# Designing a nanobody against a HEPN domain-containing protein

The target is a HEPN domain-containing protein from an Acidobacteriota bacterium.

Target sequence: MQQLREHQRMQLESRPASSARPPLVASPAPRDVWWEHCRNNLGIARLLVHEGRPEALVATACWMAVESACRAALEQAGLPYAGDLEASLEQLAAPPDIWELQQLGRPARRLAGAERAVAWMASYLKRMAPDRTWGY

Starting nanobody, numbered sequentially along the chain: QVQLQESGGGLVQAGGSLRLSCAASGSISNFNLVGWYRQAPGKQRELVAHSIGKNGTEYADSVKGRFTISRDNAKNTVYLQMNSLKPEDTAVYYCNAFRLGSDFDEYDYWGQGTQVTVSS

Folding the sequences together gives this model.
Amino acid sequence: MQQLREHQRMQLESRPASSARPPLVASPAPRDVWWEHCRNNLGIARLLVHEGRPEALVATACWMAVESACRAALEQAGLPYAGDLEASLEQLAAPPDIWELQQLGRPARRLAGAERAVAWMASYLKRMAPDRTWGY
Amino acid sequence: QVQLQESGGGLVQAGGSLRLSCAASGSISNFNLVGWYRQAPGKQRELVAHSIGKNGTEYADSVKGRFTISRDNAKNTVYLQMNSLKPEDTAVYYCNAFRLGSDFDEYDYWGQGTQVTVSS
């Protein structure tokens, strides 16, 4: 686990551990796991752009962020991943230009495109699951 | 821009069936959610069923196994097949279509409603 978000200054809440059995810990929903993957990969993409790293590395991180966001949205909708990202976005009835923007441009433009696609899926998830936040 | 018109409501005996139709004035193929809500007197409007994206569906627990949503994109029409009707299904049923645009604008369209009354 990525330090359970320790670098965000969030304190890890622990239950009184004592010698008793620890309480049951619910497994995170697959939707939430995919959203965490999206956040991690978008963070990597931002870092790579900031550090001037090769375009291919930026493109890979952007792709993985968008795919992970799409998988989170599909899990929420109860829809299967359709074998590739384009078909999966069509399953969500996502606007076609969300994908085209992500595929074009230099590293900073690729990052902006990925952020727009992730933002779209965050807004979709906010409508579908309004009882949590969808930060990225 | 999109107008929705429900039909097929009416009075039916408990255990009976009805089929609701919702005709849209324009294409519904690009909508993220198309479906049915209902509101009984003195209650809040609640989800009944959604057609999600191309092939997804979602049902309220109270109607699972009894109601079936379907859509015909060529006819821009959404159907709700209601079987094994109970008096607690009595409500005004509303068609809804929702699309989230690439500009992040929300396009949320509602029909005027059709009454379904299930007698004991």
């Amino acid at each position: 686990m990525q330090q359970l978000r320790e670098h965000q200054r969030m304190q890890l809440e622990s239950r009184p551990a004592s010698s008793a059995r620890p309480p049951l810990v619910a497994s995170p929903a697959p939707r939430d796991v995919w959203w965490e993957h999206c956040r991690n990969n978008l963070g990597i993409a931002r870092l790579l752009v900031h550090e001037g790293r090769p375009e291919a590395l930026v493109a890979t991180a952007c792709w993985m962020a968008v795919e992970s966001a799409c998988r989170a949205a599909l899990e929420q909708a109860g829809l299967p991943y359709a074998g590739d990202l384009e078909a999966s976005l069509e399953q969500l009835a996502a606007p076609p230009d969300i994908w085209e923007l992500q595929q074009l441009g230099r590293p900073a433009r690729r990052l902006a495109g990925a952020e727009r696609a992730v933002a779209w899926m965050a807004s979709y998830l906010k409508r579908m699951a309004p009882d949590r936040t969808w930060g990225y | 821009q999109v107008q929705l018109q429900e039909s097929g409501g009416g009075l039916v005996q408990a255990g009976g069936s009805l089929r609701l139709s919702c005709a849209a004035s324009g294409s519904i193929s690009n909508f993220n959610l198309v479906g049915w809500y209902r509101q009984a007197p003195g209650k809040q409007r609640e989800l009944v069923a959604h057609s999600i994206g191309k092939n997804g569906t979602e049902y309220a627990d109270s109607v699972k196994g009894r109601f079936t949503i379907s859509r015909d994109n060529a006819k821009n029409t959404v159907y709700l097949q209601m079987n094994s009707l109970k008096p607690e299904d009595t409500a005004v049923y509303y068609c809804n279509a929702f699309r989230l645009g690439s500009d992040f604008d929300e396009y949320d369209y509602w029909g005027q409603g059709t009454q379904v009354t299930v007698s004991s």

All structures and binding effects described here come from computation, not from experiment.

1. What happens when the starting nanobody, our first template, takes G to T at position 53 and F to L at position 98? The design is expected to be a much weaker binder. In the template, G53 in CDR2 grazes the target's Q91, L92 and A93, while F98 in CDR3 rests against its R127. The variant has no reliable pose, so its contacts cannot be read, and the two substitutions cannot be judged separately.

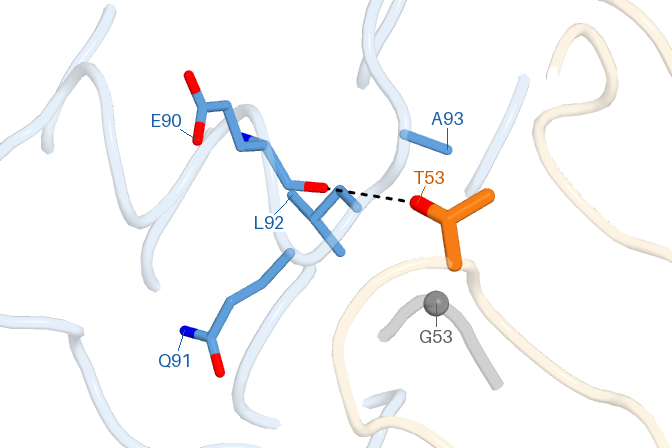
G to T at position 53 near target E90, Q91, L92 and A93, with the old side chain gray, the new one orange and target residues blue. Throughout, dashed lines are the polar contacts of just the one model drawn; the text goes by what most predictions agree on, which may be fewer bonds.

2. What does F to L at position 98 do alone? It is predicted to be highly damaging, and the complex cannot be modelled with confidence. Leucine is still hydrophobic, but it lacks the flat aromatic face that probably suits the target's R127. This loss could be enough to explain the previous design too.

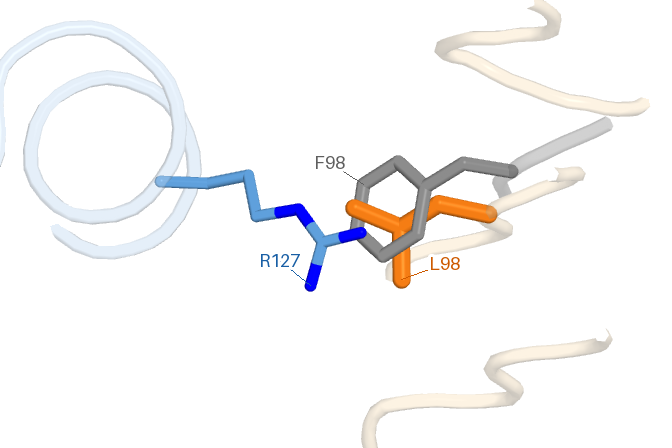
F to L at position 98, with target R127.

3. How does CDR3 respond to F to E at position 104 with E to Y at position 106? The modelled interface deteriorates sharply, leaving no dependable pose. F104 lies against the target's A119 and W120, a nonpolar patch where a carboxylate would probably be costly. E106 only brushes the target's R127, but tyrosine removes a complementary charge there. Either substitution could be responsible.

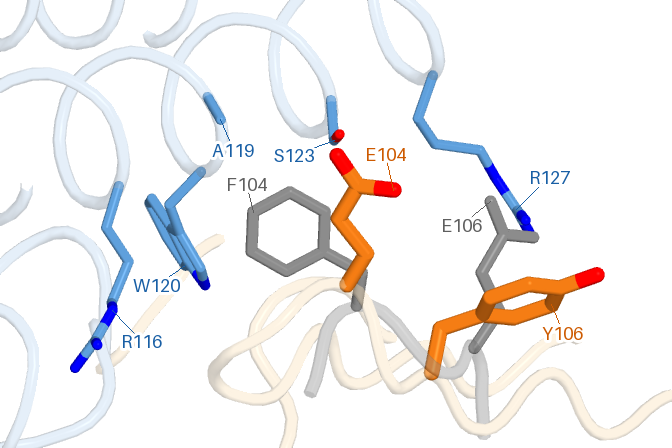
F to E at position 104 and E to Y at position 106, with target R116, A119, W120, S123 and R127.

4. What about L to Y at position 33 with L to T at position 100? This design badly underperforms in silico and finds no convincing pose. In the template, L33 in CDR1 touches the target's M128. L100 in CDR3 covers the target's W120, S123 and Y124 and hydrogen-bonds to W120 through its backbone. Tyrosine may be too bulky for the first site, or threonine too short and polar for the second.

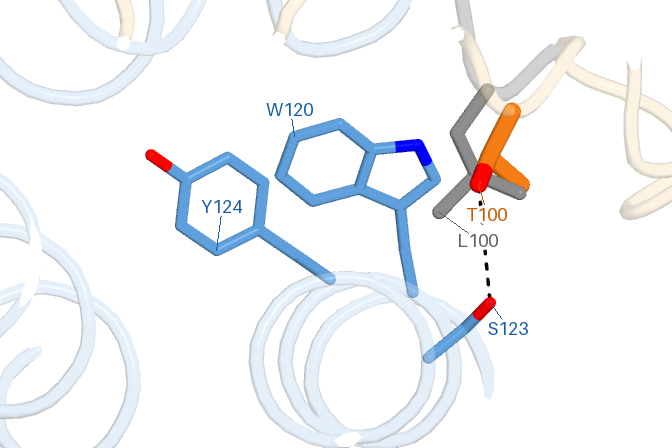
L to T at position 100, with target W120, S123 and Y124.

5. What follows from L to P at position 100 and S to T at position 102? The pair is predicted to be deleterious, and the pose becomes uncertain. Proline restricts the backbone where L100 bonds to the target's W120. S102 sits against the target's P95, bonding to D97 through its side chain and to R116 through its backbone. Threonine keeps the hydroxyl, but its extra methyl group may crowd this site.

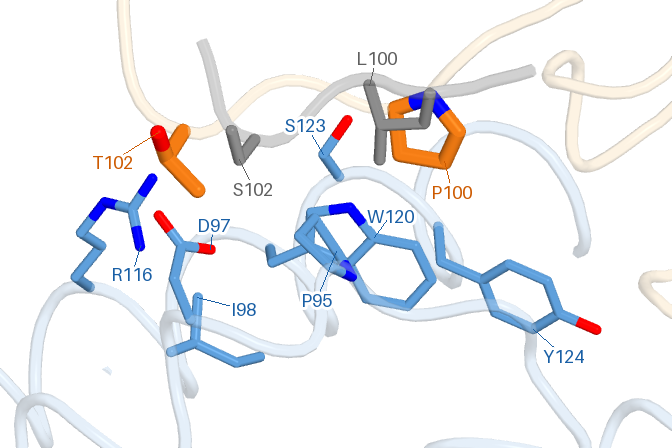
L to P at position 100 and S to T at position 102, with target P95, D97, I98, R116, W120, S123 and Y124.

6. How does G to P at position 53 fare by itself? A much weaker binder is expected, with no trustworthy pose. Although G53 hardly touches the target's Q91 to A93, the neighbouring binder residue K54 makes a backbone-to-backbone hydrogen bond with Q91. Glycine may supply the clearance or backbone shape that this close approach needs.

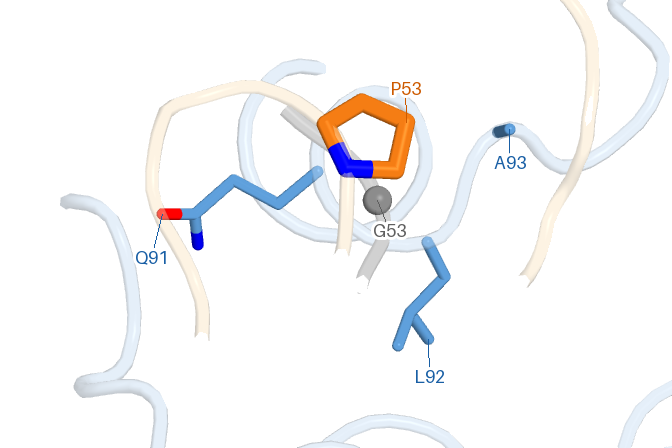
G to P at position 53, with target Q91, L92 and A93.

7. What is the effect of N to Y at position 32 with K to H at position 54? The combination is predicted to be severely damaging, and no reliable pose emerges. N32 in CDR1 hydrogen-bonds to the backbone of the target's L92 and A93 and leans on its Y124. A large ring is unlikely to reproduce the bonds of that compact amide. Histidine could in principle keep the backbone bond from position 54 to the target's Q91, but it is shorter than lysine and mostly uncharged.

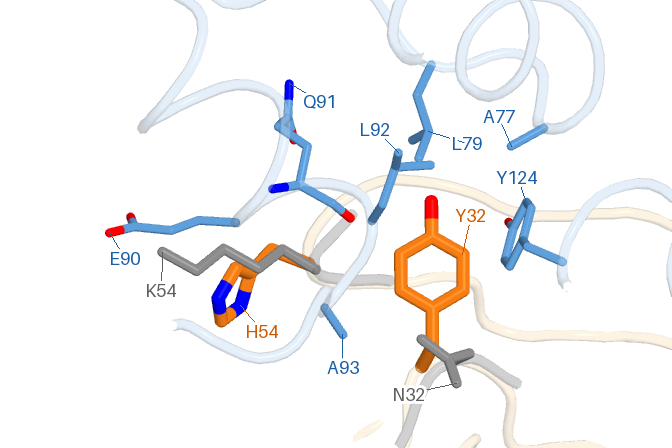
N to Y at position 32 and K to H at position 54, laid onto the template's pose, with target A77, L79, E90, Q91, L92, A93 and Y124.

8. Where do G to R at position 53 and D to E at position 108 lead? The design falls far short of the template in silico, without a settled pose. Arginine puts a long side chain beside the target's Q91 to A93, where glycine has none. D108 in CDR3 forms a salt bridge with the target's R127, and glutamate keeps the charge but changes its reach. Crowding at position 53 is plausible, though not isolated here.

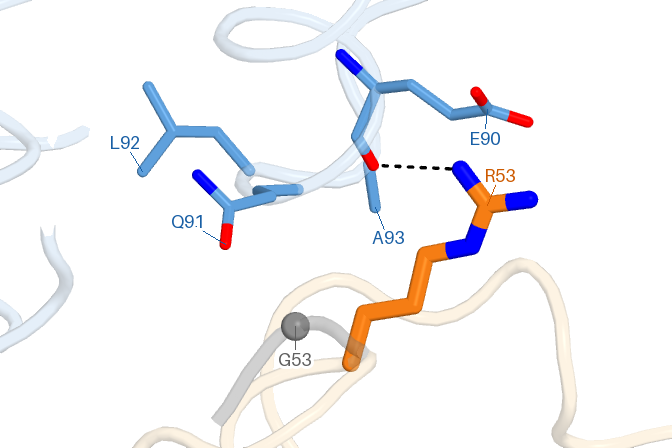
G to R at position 53, with target E90, Q91, L92 and A93.

9. What comes of E to K at position 58 with D to S at position 103? This design is expected to be a much stronger binder, and it becomes the template. E58 in CDR2 has no stable contact, and K58 just reaches the target's Q76. In CDR3, position 103 skims the target's R116 both before and after. These contacts do not explain the gain. Both substitutions remove a negative charge, which may help near a surface bearing the target's E90 and D97.

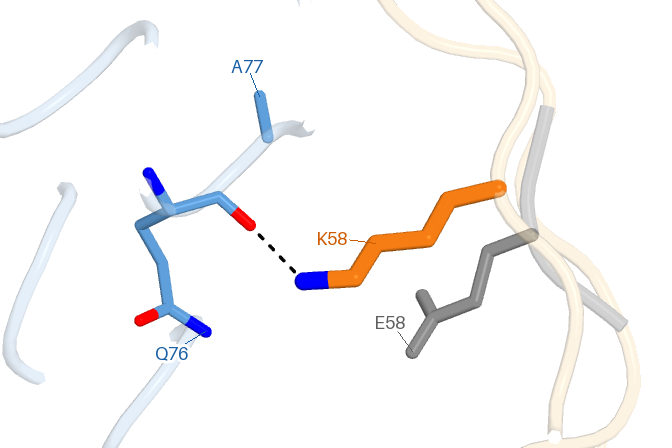
E to K at position 58, with target Q76 and A77.

10. How do K to R at position 54 and K to Q at position 58 compare with the new template? The modelled interface improves, and both are carried forward. K54 forms a salt bridge with the target's E90 in the template. R54 keeps it, lies against E90 and Q91, and bonds backbone to backbone with Q91. Q58 trades a glancing contact with the target's Q76 for packing against M128 and a hydrogen bond to its backbone. Arginine's broad end and glutamine's amide may both contribute.

Elsewhere, binder T57 gains a backbone bond with the target's A77, and binder N32 and L33 engage its Y124 more fully. N32 also gives up its contacts with the target's L92 and W120.

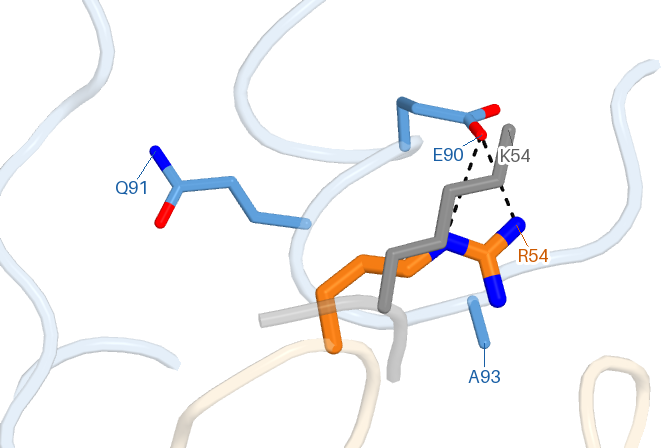
K to R at position 54, with target E90, Q91 and A93.

11. What happens with I to T at position 52 and F to I at position 98? They are predicted to be strongly deleterious. Like I52, T52 in CDR2 contacts the target's A77 and M128, and it adds a hydrogen bond to the A77 backbone. I98 still meets the target's R127. However, the bonds from binder N32 to Y124, T57 to A77 and Q58 to M128 disappear. The smaller side chains may seat the nanobody less well, and position 98 again lacks a ring.

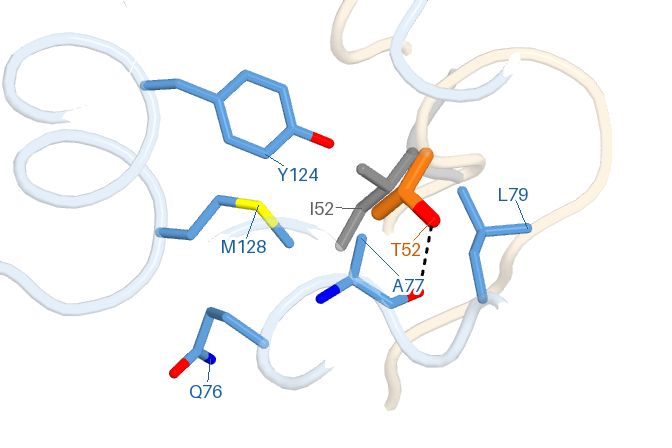
I to T at position 52, with target Q76, A77, L79, Y124 and M128.

12. And N to S at position 32 with G to A at position 56? The modelled interface deteriorates markedly. S32 keeps the bond to the target's A93 backbone and still touches Y124, but loses its backbone bond to Y124. In CDR2, A56 presses on the target's L79, which glycine only grazes. Hydrogen bonds from binder T57, N96 and L100 to the target's A77, R127 and W120, respectively, also vanish, suggesting that one or both substitutions shift the whole fit.

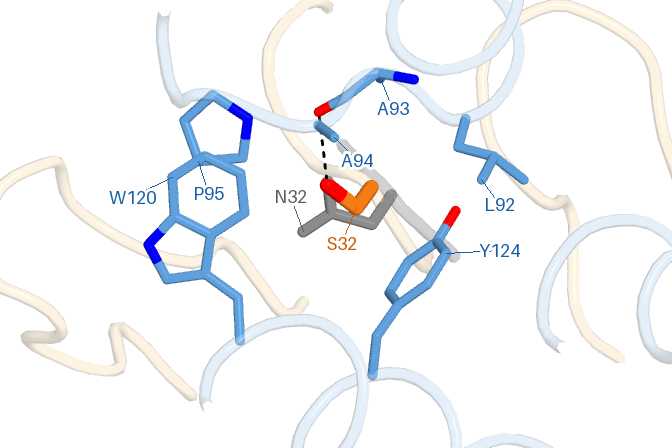
N to S at position 32, with target L92, A93, A94, P95, W120 and Y124.

13. How does this template take N to R at position 55 with F to L at position 98? The design underperforms in silico by a wide margin. N55 in CDR2 barely reaches the target's L79, and R55 adds only a faint contact with Q91. L98 still lies on the target's R127, and a few contacts appear elsewhere, so the contacts do not explain the decline. The second design makes the missing aromatic ring a likely cause.

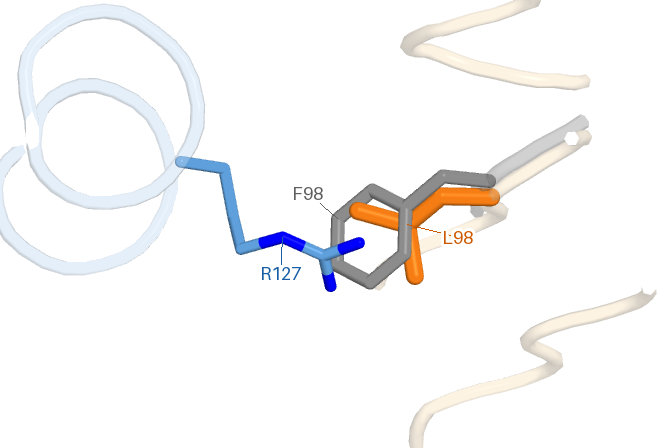
F to L at position 98, with target R127.

14. What do R to K at position 54 and Q to I at position 58 do together? The result is expected to be a far weaker binder. K54 retains the backbone bond with the target's Q91 but loses the packing and the E90 salt bridge. Isoleucine has no amide to bond to the target's M128 backbone, and it only brushes Q76, A77 and M128. Binder T57 also releases the target's A77. Lysine does reach E90 in the ninth design, so the decline may depend on its pairing with I58.

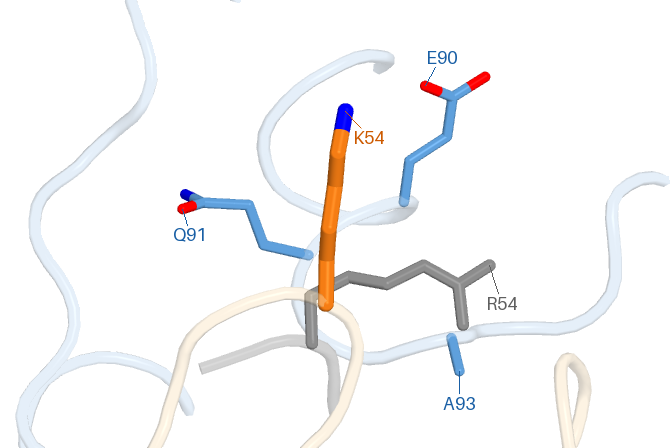
R to K at position 54, with target E90, Q91 and A93.

15. What about R to S at position 54 with G to T at position 56? The pair is predicted to be very damaging, and the pose is unresolved. Serine has neither arginine's length nor its charge for pairing with the target's E90. Threonine adds a branched side chain beside the target's A77 and L79, where there may be little room.

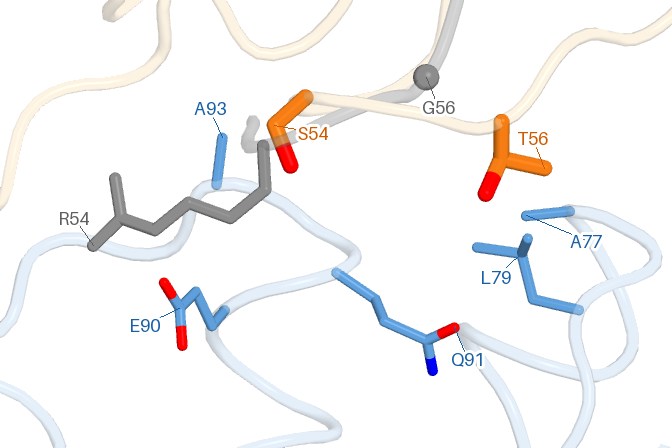
R to S at position 54 and G to T at position 56, with target A77, L79, E90, Q91 and A93.

16. How do G to D at position 53 and L to I at position 100 fare? Predicted binding is much weaker, with no credible pose. Aspartate brings bulk and charge to a spot bordered by the target's Q91, L92, A93 and Y124. Isoleucine branches closer to the backbone than leucine and may fit the target's W120 differently. Either could account for the loss.

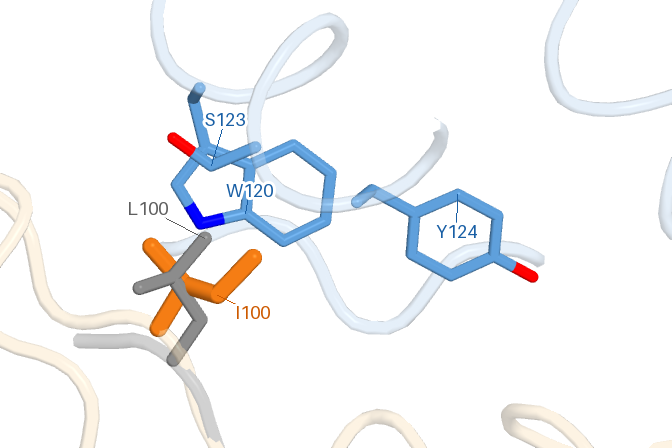
L to I at position 100, with target W120, S123 and Y124.

17. What results from G to H at position 53 with G to R at position 101? The modelled interface deteriorates greatly. H53 gains a bond to the target's E90 backbone and rests on Q91 and A93, but binder R54 loses its backbone bond with Q91. In CDR3, R101 lacks glycine's backbone bond to the target's W120 and only skims P95 and W120. Binder N32 and L33 also lose contacts with the target's Y124. The added side chains seem to disrupt close backbone contacts.

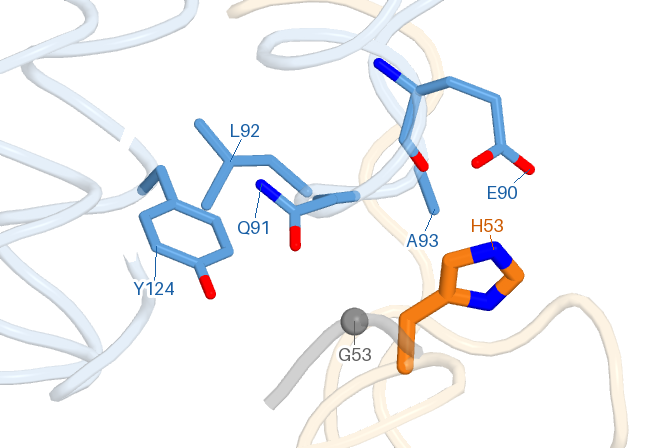
G to H at position 53, with target E90, Q91, L92, A93 and Y124.

18. What does F to W at position 98 do alone? It is predicted to be advantageous and is kept. Phenylalanine rests on the target's R127, whereas the larger indole spans both R127 and Y124. Binder E106 gains a salt bridge with R127, I52 reaches Y124 and N32 regains W120, although binder L100 withdraws from the target's S123 and Y124. Together with the results for leucine and isoleucine, this suggests that the site rewards a broad aromatic face.

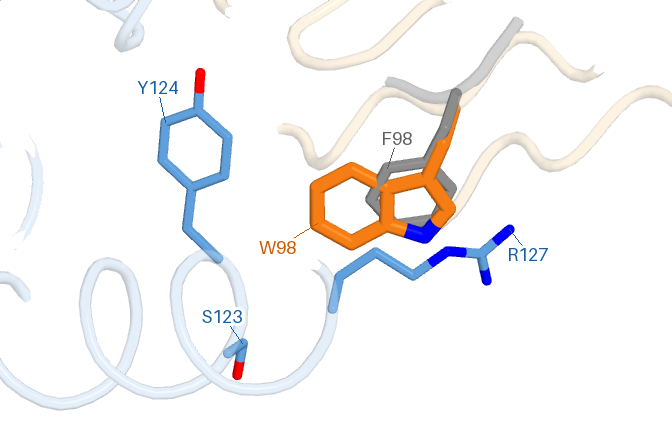
F to W at position 98, with target S123, Y124 and R127.

This last design is the best overall. It carries R54, Q58, W98 and S103, has a confidently modelled interface, and is expected to be a much stronger binder than the starting nanobody.

Final sequence: QVQLQESGGGLVQAGGSLRLSCAASGSISNFNLVGWYRQAPGKQRELVAHSIGRNGTQYADSVKGRFTISRDNAKNTVYLQMNSLKPEDTAVYYCNAWRLGSSFDEYDYWGQGTQVTVSS

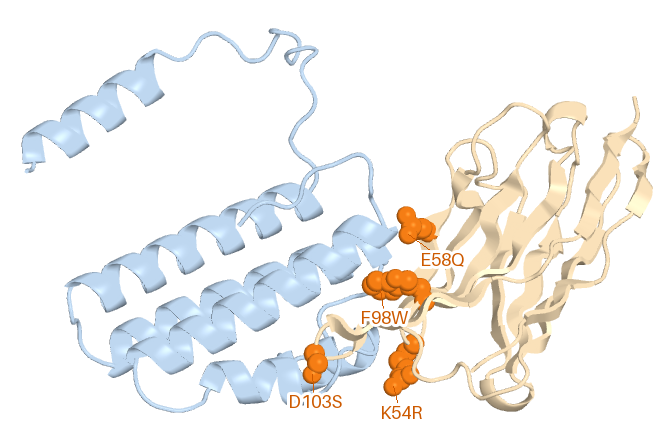
The final complex, with the target pale blue, the binder pale orange and the side chains that differ from the start as orange spheres.

The predictions favor a binder that covers the target's helical W120, Y124, R127 and M128. The clearest preference is an aromatic residue at binder position 98, with tryptophan ahead of phenylalanine. The acidic E106 and D108 pair with the target's R127, while the hydrophobic L33, I52, L100 and F104 cover the helix. Small polar residues, N32 and S102, bond to the target's L92 to D97 stretch. In CDR2, the favored combination is arginine at position 54 for the target's E90 and Q91 and glutamine at position 58 for its M128 backbone.

The predictions also favor removing the acidic residues at binder positions 58 and 103, and keeping glycine at positions 53, 56 and 101. Proline at position 53 and leucine at position 98 are each predicted to be damaging alone. The other cautions, including those against replacing L100 or shortening R54, rest on paired substitutions and are less certain.